Substitutions in an antibody Fv modelled against a DUF3303 protein

The target is a DUF3303 domain-containing protein from Brucellaceae.

Target sequence: MQSGDKQVFQIQKSFGLELGRFRLKEGMSEAALQEAYQAMVTNHLSKQSGWCGQHLVKLGDGIFLDVAFAQTEDHAKTICASWRDQPVCDTFLAFIEPISMEFGTVL

Starting Fv, with the heavy and light chains each numbered sequentially: VH: QVQLQESGPGLVKPSQTLSLTCSFSGFSLSTASYGVGWIRQPSGKGLEWLAHIDSDDTTNYNPSLKSRLTISKDTSKNQVSLKITSVTAADTAVYFCARLLYWAMDFDSWGQGTLVTVSS VL: DIQMTQSTSSLSASVGDRVTITCRASQSINGGLNWYQQKPGKAVKLLIYWADSLESGVPSRFSGSGSGTDYTLTISSLQQEDFATYFCQQSKTTRATFGQGTKLEIK

The predicted pose of the binder on its target:
């Protein structure tokens, strides 16, 4: 019965946040969505200036979140704007129906 | 380099169907990054979003008008069409089409608009 | 749906003036706010997206600010070509809604 030390999830203050909410399009595979998301992150987003990490999150009732962190809120906006005309982003976008998008700053 | 142009009938009689076409260049709806939307403006009034369509025919409609609207596309021709059934004088407006950045929900490039008058 | 209100329908100003145009949302839109410029006989032009990000090619005298429900467009030194109608639009949801517009008139 070892509790072990828990890793502290560390997000630096002043980090920017991009929070995208969406549904999976009807007939699309969740596993394929995960693969497209990872390819978009690996081949494009993680190479952008100020990128700090991101996660695809499942909420239930067919709703998902893209939770993305950057060095500042302006970096998060610039990275989000960089999706334009990127094949790996286009592949990801083909799976989703957007609901909302928000930007913020970690306090 | 991105250009959009609306075409329509100019004059439509009440109860008829209004058909509009947006022809565009400099981008394609074969990519999921973009959509095309329709926005209208009655004389001296604000802008009203009507509908948009994306690369895989996913459509979104203004819920107050949804029963009368049909949006469709022809990707090979770079065209998007809008139909409005059962028109009345309240549908008299300048109609715009615009490119939608799908994930950002902004309209970053617009046509010049086309006036449609509904008159007996 | 989120209603957008521009309480001032028209504004008179002179070249060189600092001009502020306001927009209020019926609920928090968390920075999901765009500004557009409309001139007679010309295509509508996107000026500012995500409350404060300047679209490419837009002069730096334009700036946006605000949070929550209250947003502003500022023109720091008005030029002759800036006389136009300005619309706000919420971009938080997929059901775009626009303000009624503010017409900026000479003198």
């Amino acid at each position: 019965m070892q509790s072990g030390d828990k890793q502290v999830f560390q997000i630096q203050k002043s980090f920017g946040l991009e929070l995208g909410r969406f549904r999976l399009k009807e007939g699309m595979s969740e596993a394929a969505l995960q693969e497209a998301y990872q390819a978009m992150v690996t081949n494009h987003l993680s190479k952008q200036s100020g990128w700090c990490g991101q996660h695809l999150v499942k909420l239930g009732d067919g709703i998902f979140l893209d939770v993305a962190f950057a060095q500042t809120e302006d970096h998060a906006k610039t990275i989000c704007a960089s999706w334009r005309d990127q094949p790996v982003c286009d592949t990801f976008l083909a799976f989703i129906e957007p609901i909302s998008m928000e930007f913020g700053t970690v306090l | 380099q991105v250009q959009l142009q609306e075409s329509g009938p100019g004059l439509v009689k009440p109860s008829q169907t209004l058909s509009l076409t947006c022809s565009f260049s400099g981008f394609s709806l074969s990519t999921a990054s973009y959509g095309v939307g329709w926005i209208r403006q009655p004389s001296g009034k604000g802008l009203e979003w009507l509908a948009h369509i994306d690369s895989d025919d996913t459509t979104n409609y203004n819920p107050s008008l949804k029963s009368r609207l049909t949006i469709s596309k022809d990707t090979s021709k770079n065209q998007v069409s809008l139909k409005i059934t059962s028109v009345t004088a309240a549908d008299t407006a300048v109609y715009f089409c615009a490119r939608l950045l799908y994930w950002a929900m902004d309209f970053d490039s617009w046509g010049q608009g086309t006036l449609v008058t509904v008159s007996s | 749906d989120i209603q957008m209100t521009q309480s001032t329908s028209s504004l008179s100003a002179s070249v060189g003036d600092r001009v502020t145009i306001t927009c209020r949302a019926s609920q928090s839109i968390n920075g999901g706010l765009n500004w557009y410029q409309q001139k007679p006989g010309k295509a509508v032009k996107l000026l500012i997206y995500w409350a404060d990000s300047l679209e490419s090619g837009v002069p730096s005298r334009f700036s946006g600010s605000g949070s929550g429900t209250d947003y502003t467009l500022t023109i720091s030194s008005l030029q002759q070509e800036d006389f136009a109608t300005y619309f706000c639009q919420q971009s938080k949801t997929t059901r775009a809604t626009f303000g009624q517009g503010t017409k900026l008139e000479i003198k």

All structures and effects on binding described here come from computation, and none has been measured experimentally.

The first variant, light D52S in CDR-L2, is predicted to be severely damaging. In the parent sequence, light D52 forms a salt bridge with target K77 while lying near the like-charged target D74. Serine would remove both the attraction and the repulsion, and the variant has no reliably modelled binding mode, suggesting that the salt bridge matters more.

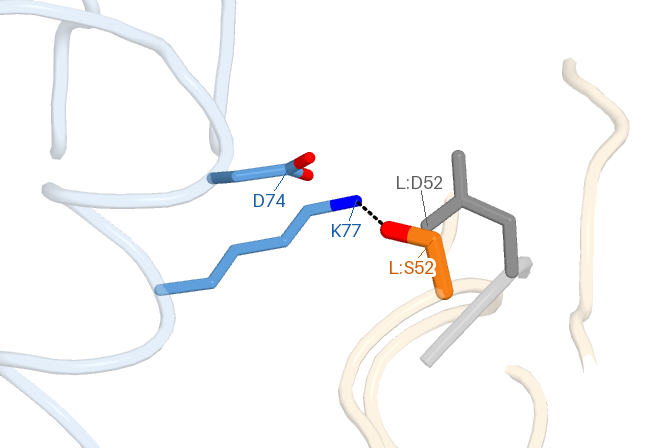
Light D52S beside target D74 and K77, with the old side chain in gray, the new one in orange and target residues in blue. These views use one predicted model apiece and draw its polar contacts as dashes; only those that persist from model to model count as bonds in the text.

Light T94D, in CDR-L3, is expected to give a much weaker binder. The threonine only grazes target P98 and I99, and with aspartate the complex cannot be placed with confidence. A charge beside these nonpolar residues may be costly to desolvate.

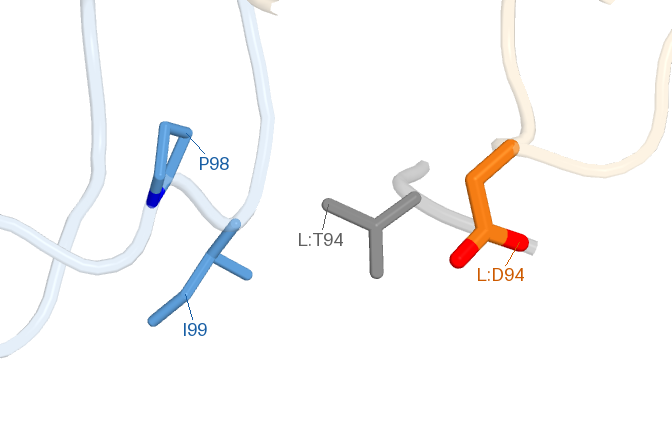
Light T94D with target P98 and I99.

In CDR-H1, heavy A32W is predicted to be highly damaging. The alanine rests against target L93 and A94, whereas tryptophan yields no dependable arrangement of the complex. A site that fits a methyl group probably lacks room for an indole ring.

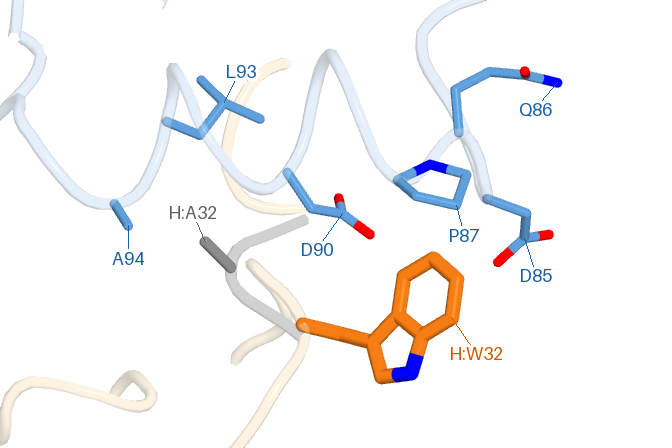
Heavy A32W with nearby target residues, including D90, L93 and A94.

Pairing heavy Y102D in CDR-H3 with the framework substitution light Y49F is expected to weaken binding greatly. In the parent sequence, heavy Y102 lies against target P98 and light Y49 makes marginal contact with target A81. The variant's binding mode is uncertain. Placing a carboxylate beside proline is a plausible cause, but its effect cannot be separated from the loss of the light-chain hydroxyl.

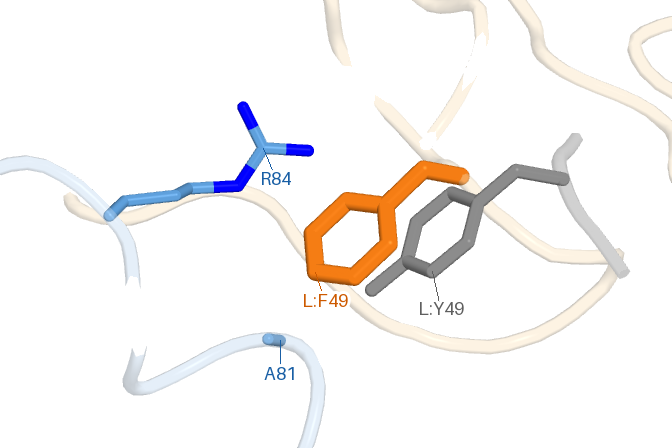
Light Y49F with target A81 and R84.

A variant carrying heavy D54A in CDR-H2 and heavy D108S in CDR-H3 is predicted to be a far weaker binder. Heavy D54 scarcely reaches target K25, but heavy D108 forms a salt bridge with target R84. Without the two acids, no convincing complex emerges. The lost bridge is the likelier explanation, although neither substitution is tested alone.

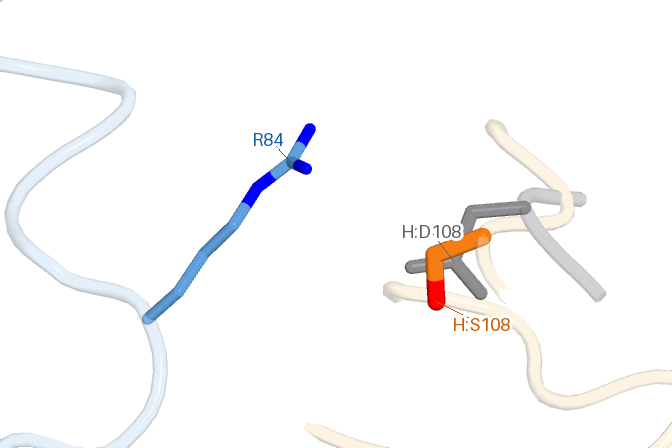
Heavy D108S with target R84.

Light G32N in CDR-L1, together with light S53A in CDR-L2, is predicted to be advantageous. The glycine has no stable target contact, whereas asparagine hydrogen-bonds to the backbone of target M101, in a strand. The alanine gives up the serine's slight contact with target K77. Elsewhere, heavy W103 trades packing on target R84 for target C80, and light K92 loses its salt bridge to target E102. An amide suits an exposed strand backbone and may explain the gain, though it is not isolated here. Both substitutions enter the parent sequence.

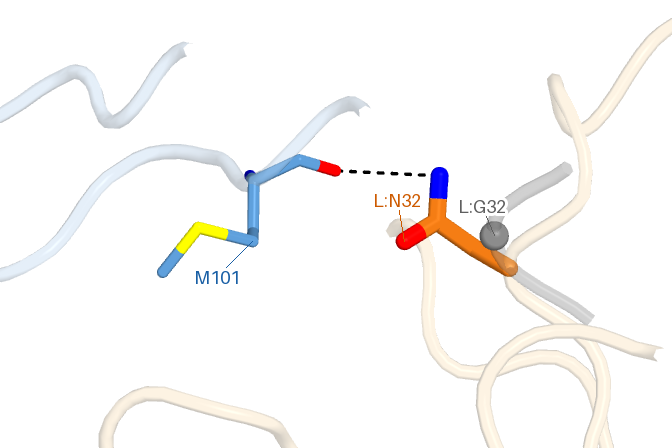
Light G32N with target M101.

Heavy Y102L is expected to give a stronger binder. The tyrosine's packing against target P98 disappears, and leucine makes no lasting contact in its place, so the contacts do not explain the gain. This CDR-H3 position evidently does not need an aromatic ring, and the leucine is carried forward.

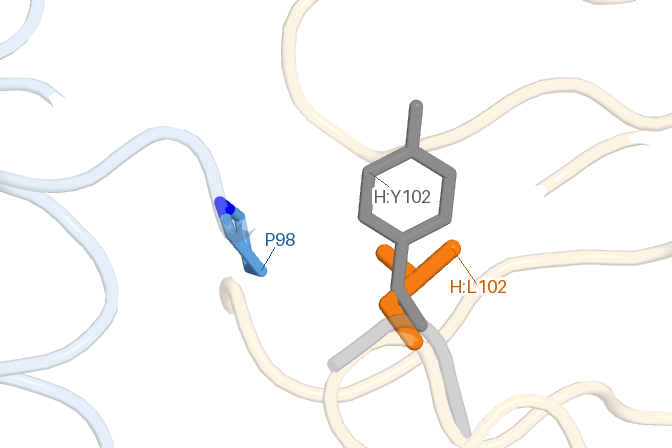
Heavy Y102L with target P98.

Further along CDR-H3, heavy A104M is predicted to be advantageous. Alanine makes no steady contact, but the longer, flexible methionine reaches target A81 on a helix. Heavy R99 also exchanges an unfavorable approach to target R84 for a salt bridge with target D85. Heavy Y34 shifts its hydrogen bond from the side chain of target D85 to its backbone and adds one to target D90, while heavy A32 loses contact with target L93. Added nonpolar packing and better charge pairing may both contribute, and the methionine is retained.

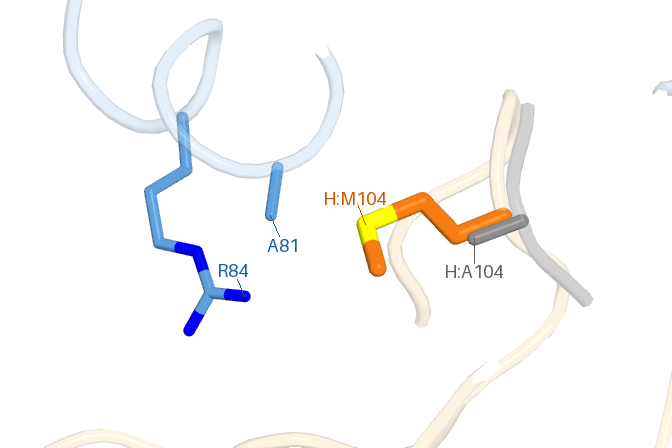
Heavy A104M with target A81 and R84.

The combination of heavy T31R in CDR-H1 and heavy T59K in CDR-H2 is predicted to be tolerated, without benefit. Arginine lies against target D90 as threonine does, and neither residue at heavy position 59 engages the target. The backbones of heavy A32 and S33 gain hydrogen bonds to target D90 as heavy Y34 loses its own, and heavy A32 again meets target L93. These changes may offset one another, and the parent sequence is kept.

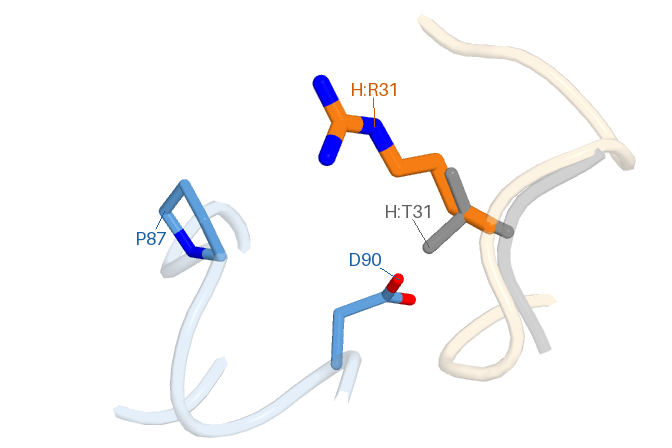
Heavy T31R, from the paired variant, with target P87 and D90.

Heavy T31R alone is expected to leave binding about the same. The surrounding contacts rearrange as in the paired variant, and here the arginine also forms a salt bridge with target D90. That ion pair may only repay its cost in desolvation and lost flexibility. The variant is not adopted.

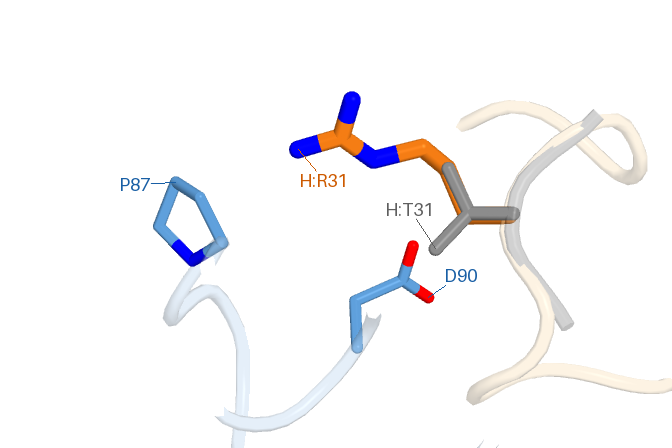
Heavy T31R as a single substitution, with target P87 and D90.

Light T94S is predicted to be neutral. Neither threonine in the current parent sequence nor serine holds a target contact. The contrast with the earlier aspartate suggests that this site accepts small uncharged residues more readily than an acid. The parent sequence is unchanged.

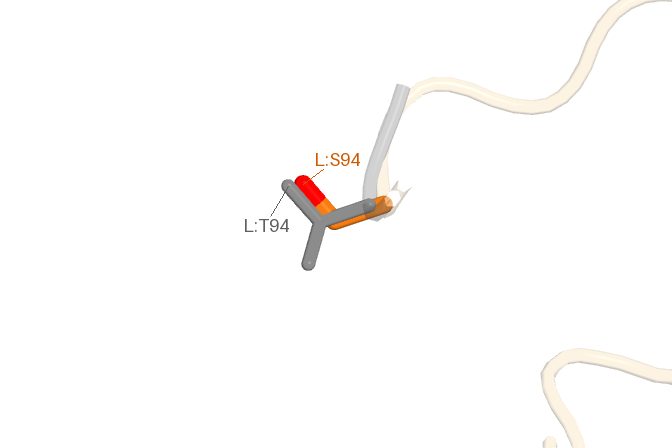
Light T94S, with no target residue close enough to be drawn.

On its own, heavy T59K is expected to bind much like the parent sequence. Neither side chain makes a persistent contact, so the added charge appears to have no partner on the target. It is not carried forward.

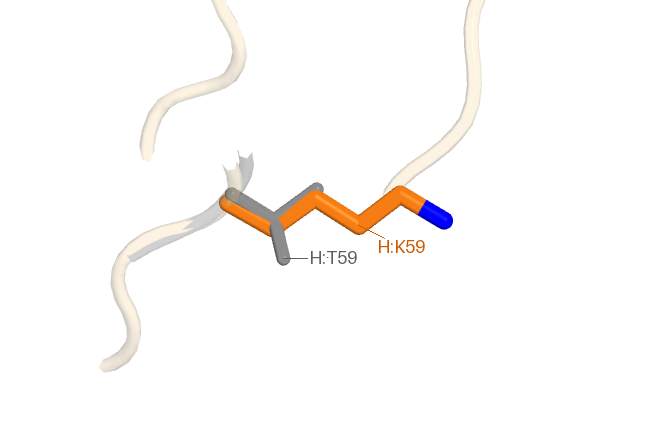
Heavy T59K, with no target residue near enough to show.

A variant combining heavy T31R, heavy D106T in CDR-H3, and light T94S and A96I in CDR-L3 is predicted to be a stronger binder. Of these positions only heavy 31 touches the target, resting on target D90 before and after. The backbones of heavy A32 and S33 replace heavy Y34 as hydrogen-bond partners of target D90, and the bond from light N32 to the target M101 backbone, which had lapsed, returns. Since heavy T31R and light T94S are each neutral alone, the gain may arise indirectly from heavy D106T, light A96I or the combination. All four join the parent sequence.

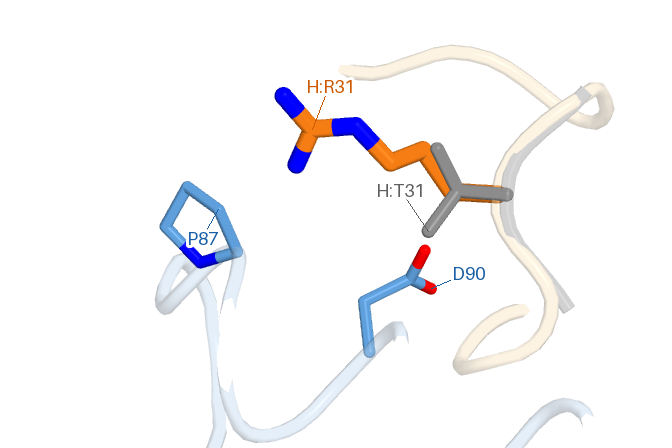
Heavy T31R, from the four-substitution variant, with target P87 and D90.

Heavy S33M, in CDR-H1, is predicted to be tolerated, with no net gain. Serine hydrogen-bonds to target D90 through both its backbone and its hydroxyl. Methionine keeps the backbone bond and spreads across target R84, C89, D90 and L93. The extra packing seems only to compensate for the lost hydroxyl bond, and serine stays.

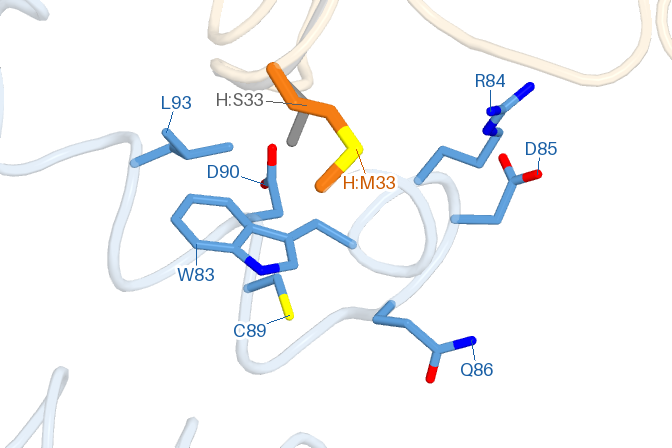
Heavy S33M with surrounding target residues, including R84, C89, D90 and L93.

With light W50F, in CDR-L2, predicted binding is essentially unchanged. Phenylalanine preserves the backbone hydrogen bond to target K77 and the packing against target K77, C80, M101 and F103. The smaller ring appears sufficient for this largely nonpolar patch, but the parent sequence keeps tryptophan.

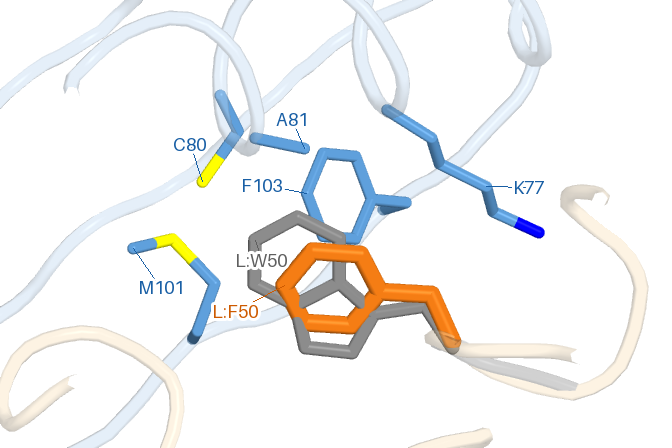
Light W50F with target K77, C80, A81, M101 and F103.

Heavy D108K is predicted to be strongly damaging. The salt bridge with target R84 gives way to two positive charges in close proximity. Heavy L101 also loses its packing on that arginine, although heavy A32 regains target L93. This single substitution supports the earlier inference that an acid is favored at heavy position 108, and it is discarded.

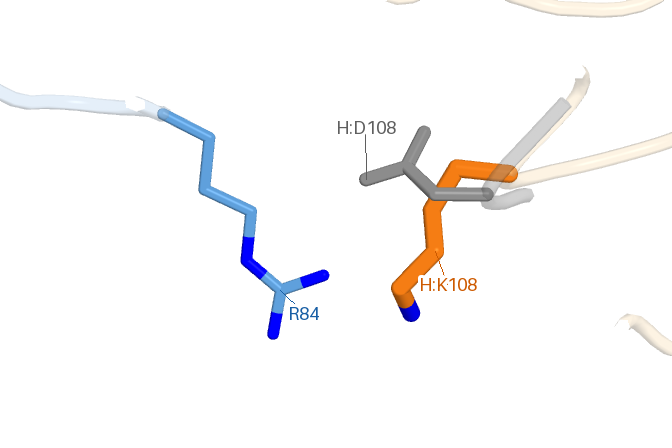
Heavy D108K with target R84.

Heavy S30T, in CDR-H1, is expected to make little difference. Neither residue contacts the target consistently, so the extra methyl group presumably has nothing to pack against. The parent sequence stands.

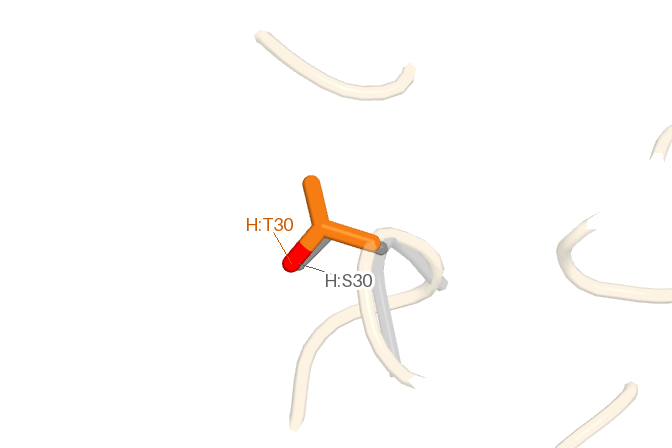
Heavy S30T, with no target residue within drawing range.

Together, heavy L101K and W103Y in CDR-H3 are expected to produce a much weaker binder. In the parent sequence, heavy L101 leans on target R84, while heavy W103 hydrogen-bonds to the backbone of target C80 and sits against target W83, R84 and L93. The variant has no well-defined binding mode and is rejected. Lysine may be repelled by target R84, and tyrosine may not reproduce the indole's shape and hydrogen-bond geometry, but either or both could be responsible.

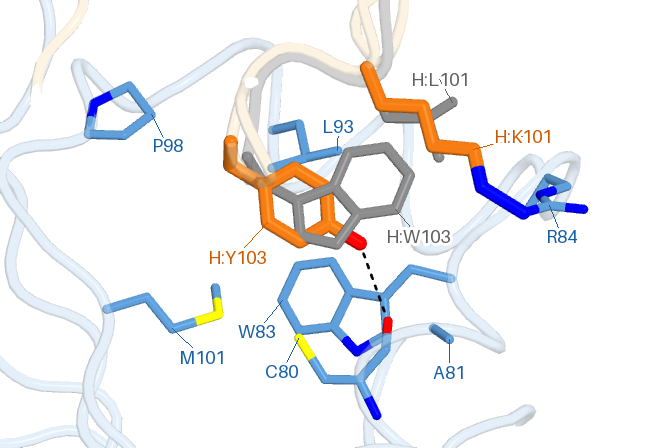
Heavy W103Y and L101K with target residues including C80, W83, R84 and L93.

The best design overall carries heavy T31R, Y102L, A104M and D106T with light G32N, S53A, T94S and A96I. It is predicted to be a far stronger binder than the starting Fv, and its interface is modelled with confidence.

Final sequence: VH: QVQLQESGPGLVKPSQTLSLTCSFSGFSLSRASYGVGWIRQPSGKGLEWLAHIDSDDTTNYNPSLKSRLTISKDTSKNQVSLKITSVTAADTAVYFCARLLLWMMTFDSWGQGTLVTVSS VL: DIQMTQSTSSLSASVGDRVTITCRASQSINGNLNWYQQKPGKAVKLLIYWADALESGVPSRFSGSGSGTDYTLTISSLQQEDFATYFCQQSKTSRITFGQGTKLEIK

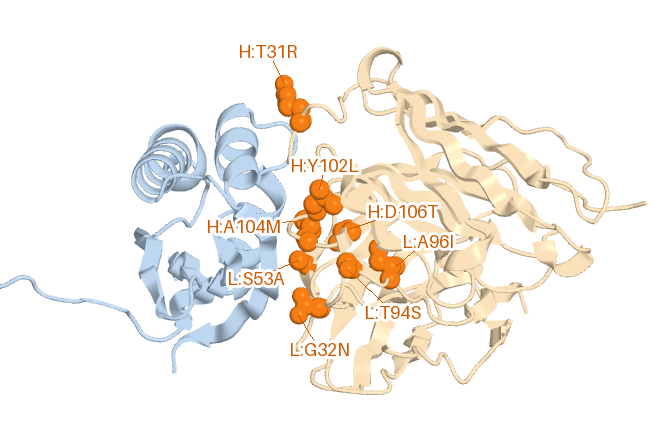
The final complex, with the target in pale blue, the binder in pale orange and side chains that differ from the start as orange spheres.

Against this target, the predictions favor matched charges around a nonpolar center. Acids at light 52 and heavy 108, facing target K77 and R84 respectively, have the clearest support. The final model adds salt bridges from light E55 to target R84, heavy D56 to target K25 and heavy R99 to target D85, although these binder positions are not varied. At the center, heavy W103 covers target W83 and L93, heavy L101 lies on target R84, and either tryptophan or phenylalanine at light 50 covers target C80, M101 and F103. Methionine is preferred to alanine at heavy 104, where it reaches target A81, and leucine to tyrosine at heavy 102. Hydrogen bonds complete the interface, from light N30 and N32 to target E102 and M101, and from heavy A32, S33 and Y34 to target D90 or D85.

The predictions disfavor removing the acid at light 52, reversing the charge at heavy 108, and placing a bulky ring at heavy 32 or an acid at light 94. Aspartate at heavy 102, lysine at heavy 101 and tyrosine at heavy 103 are also suspect, though each appears only in a paired variant. Additional contacts around target D90, whether from arginine at heavy 31 or methionine at heavy 33, bring no predicted gain by themselves.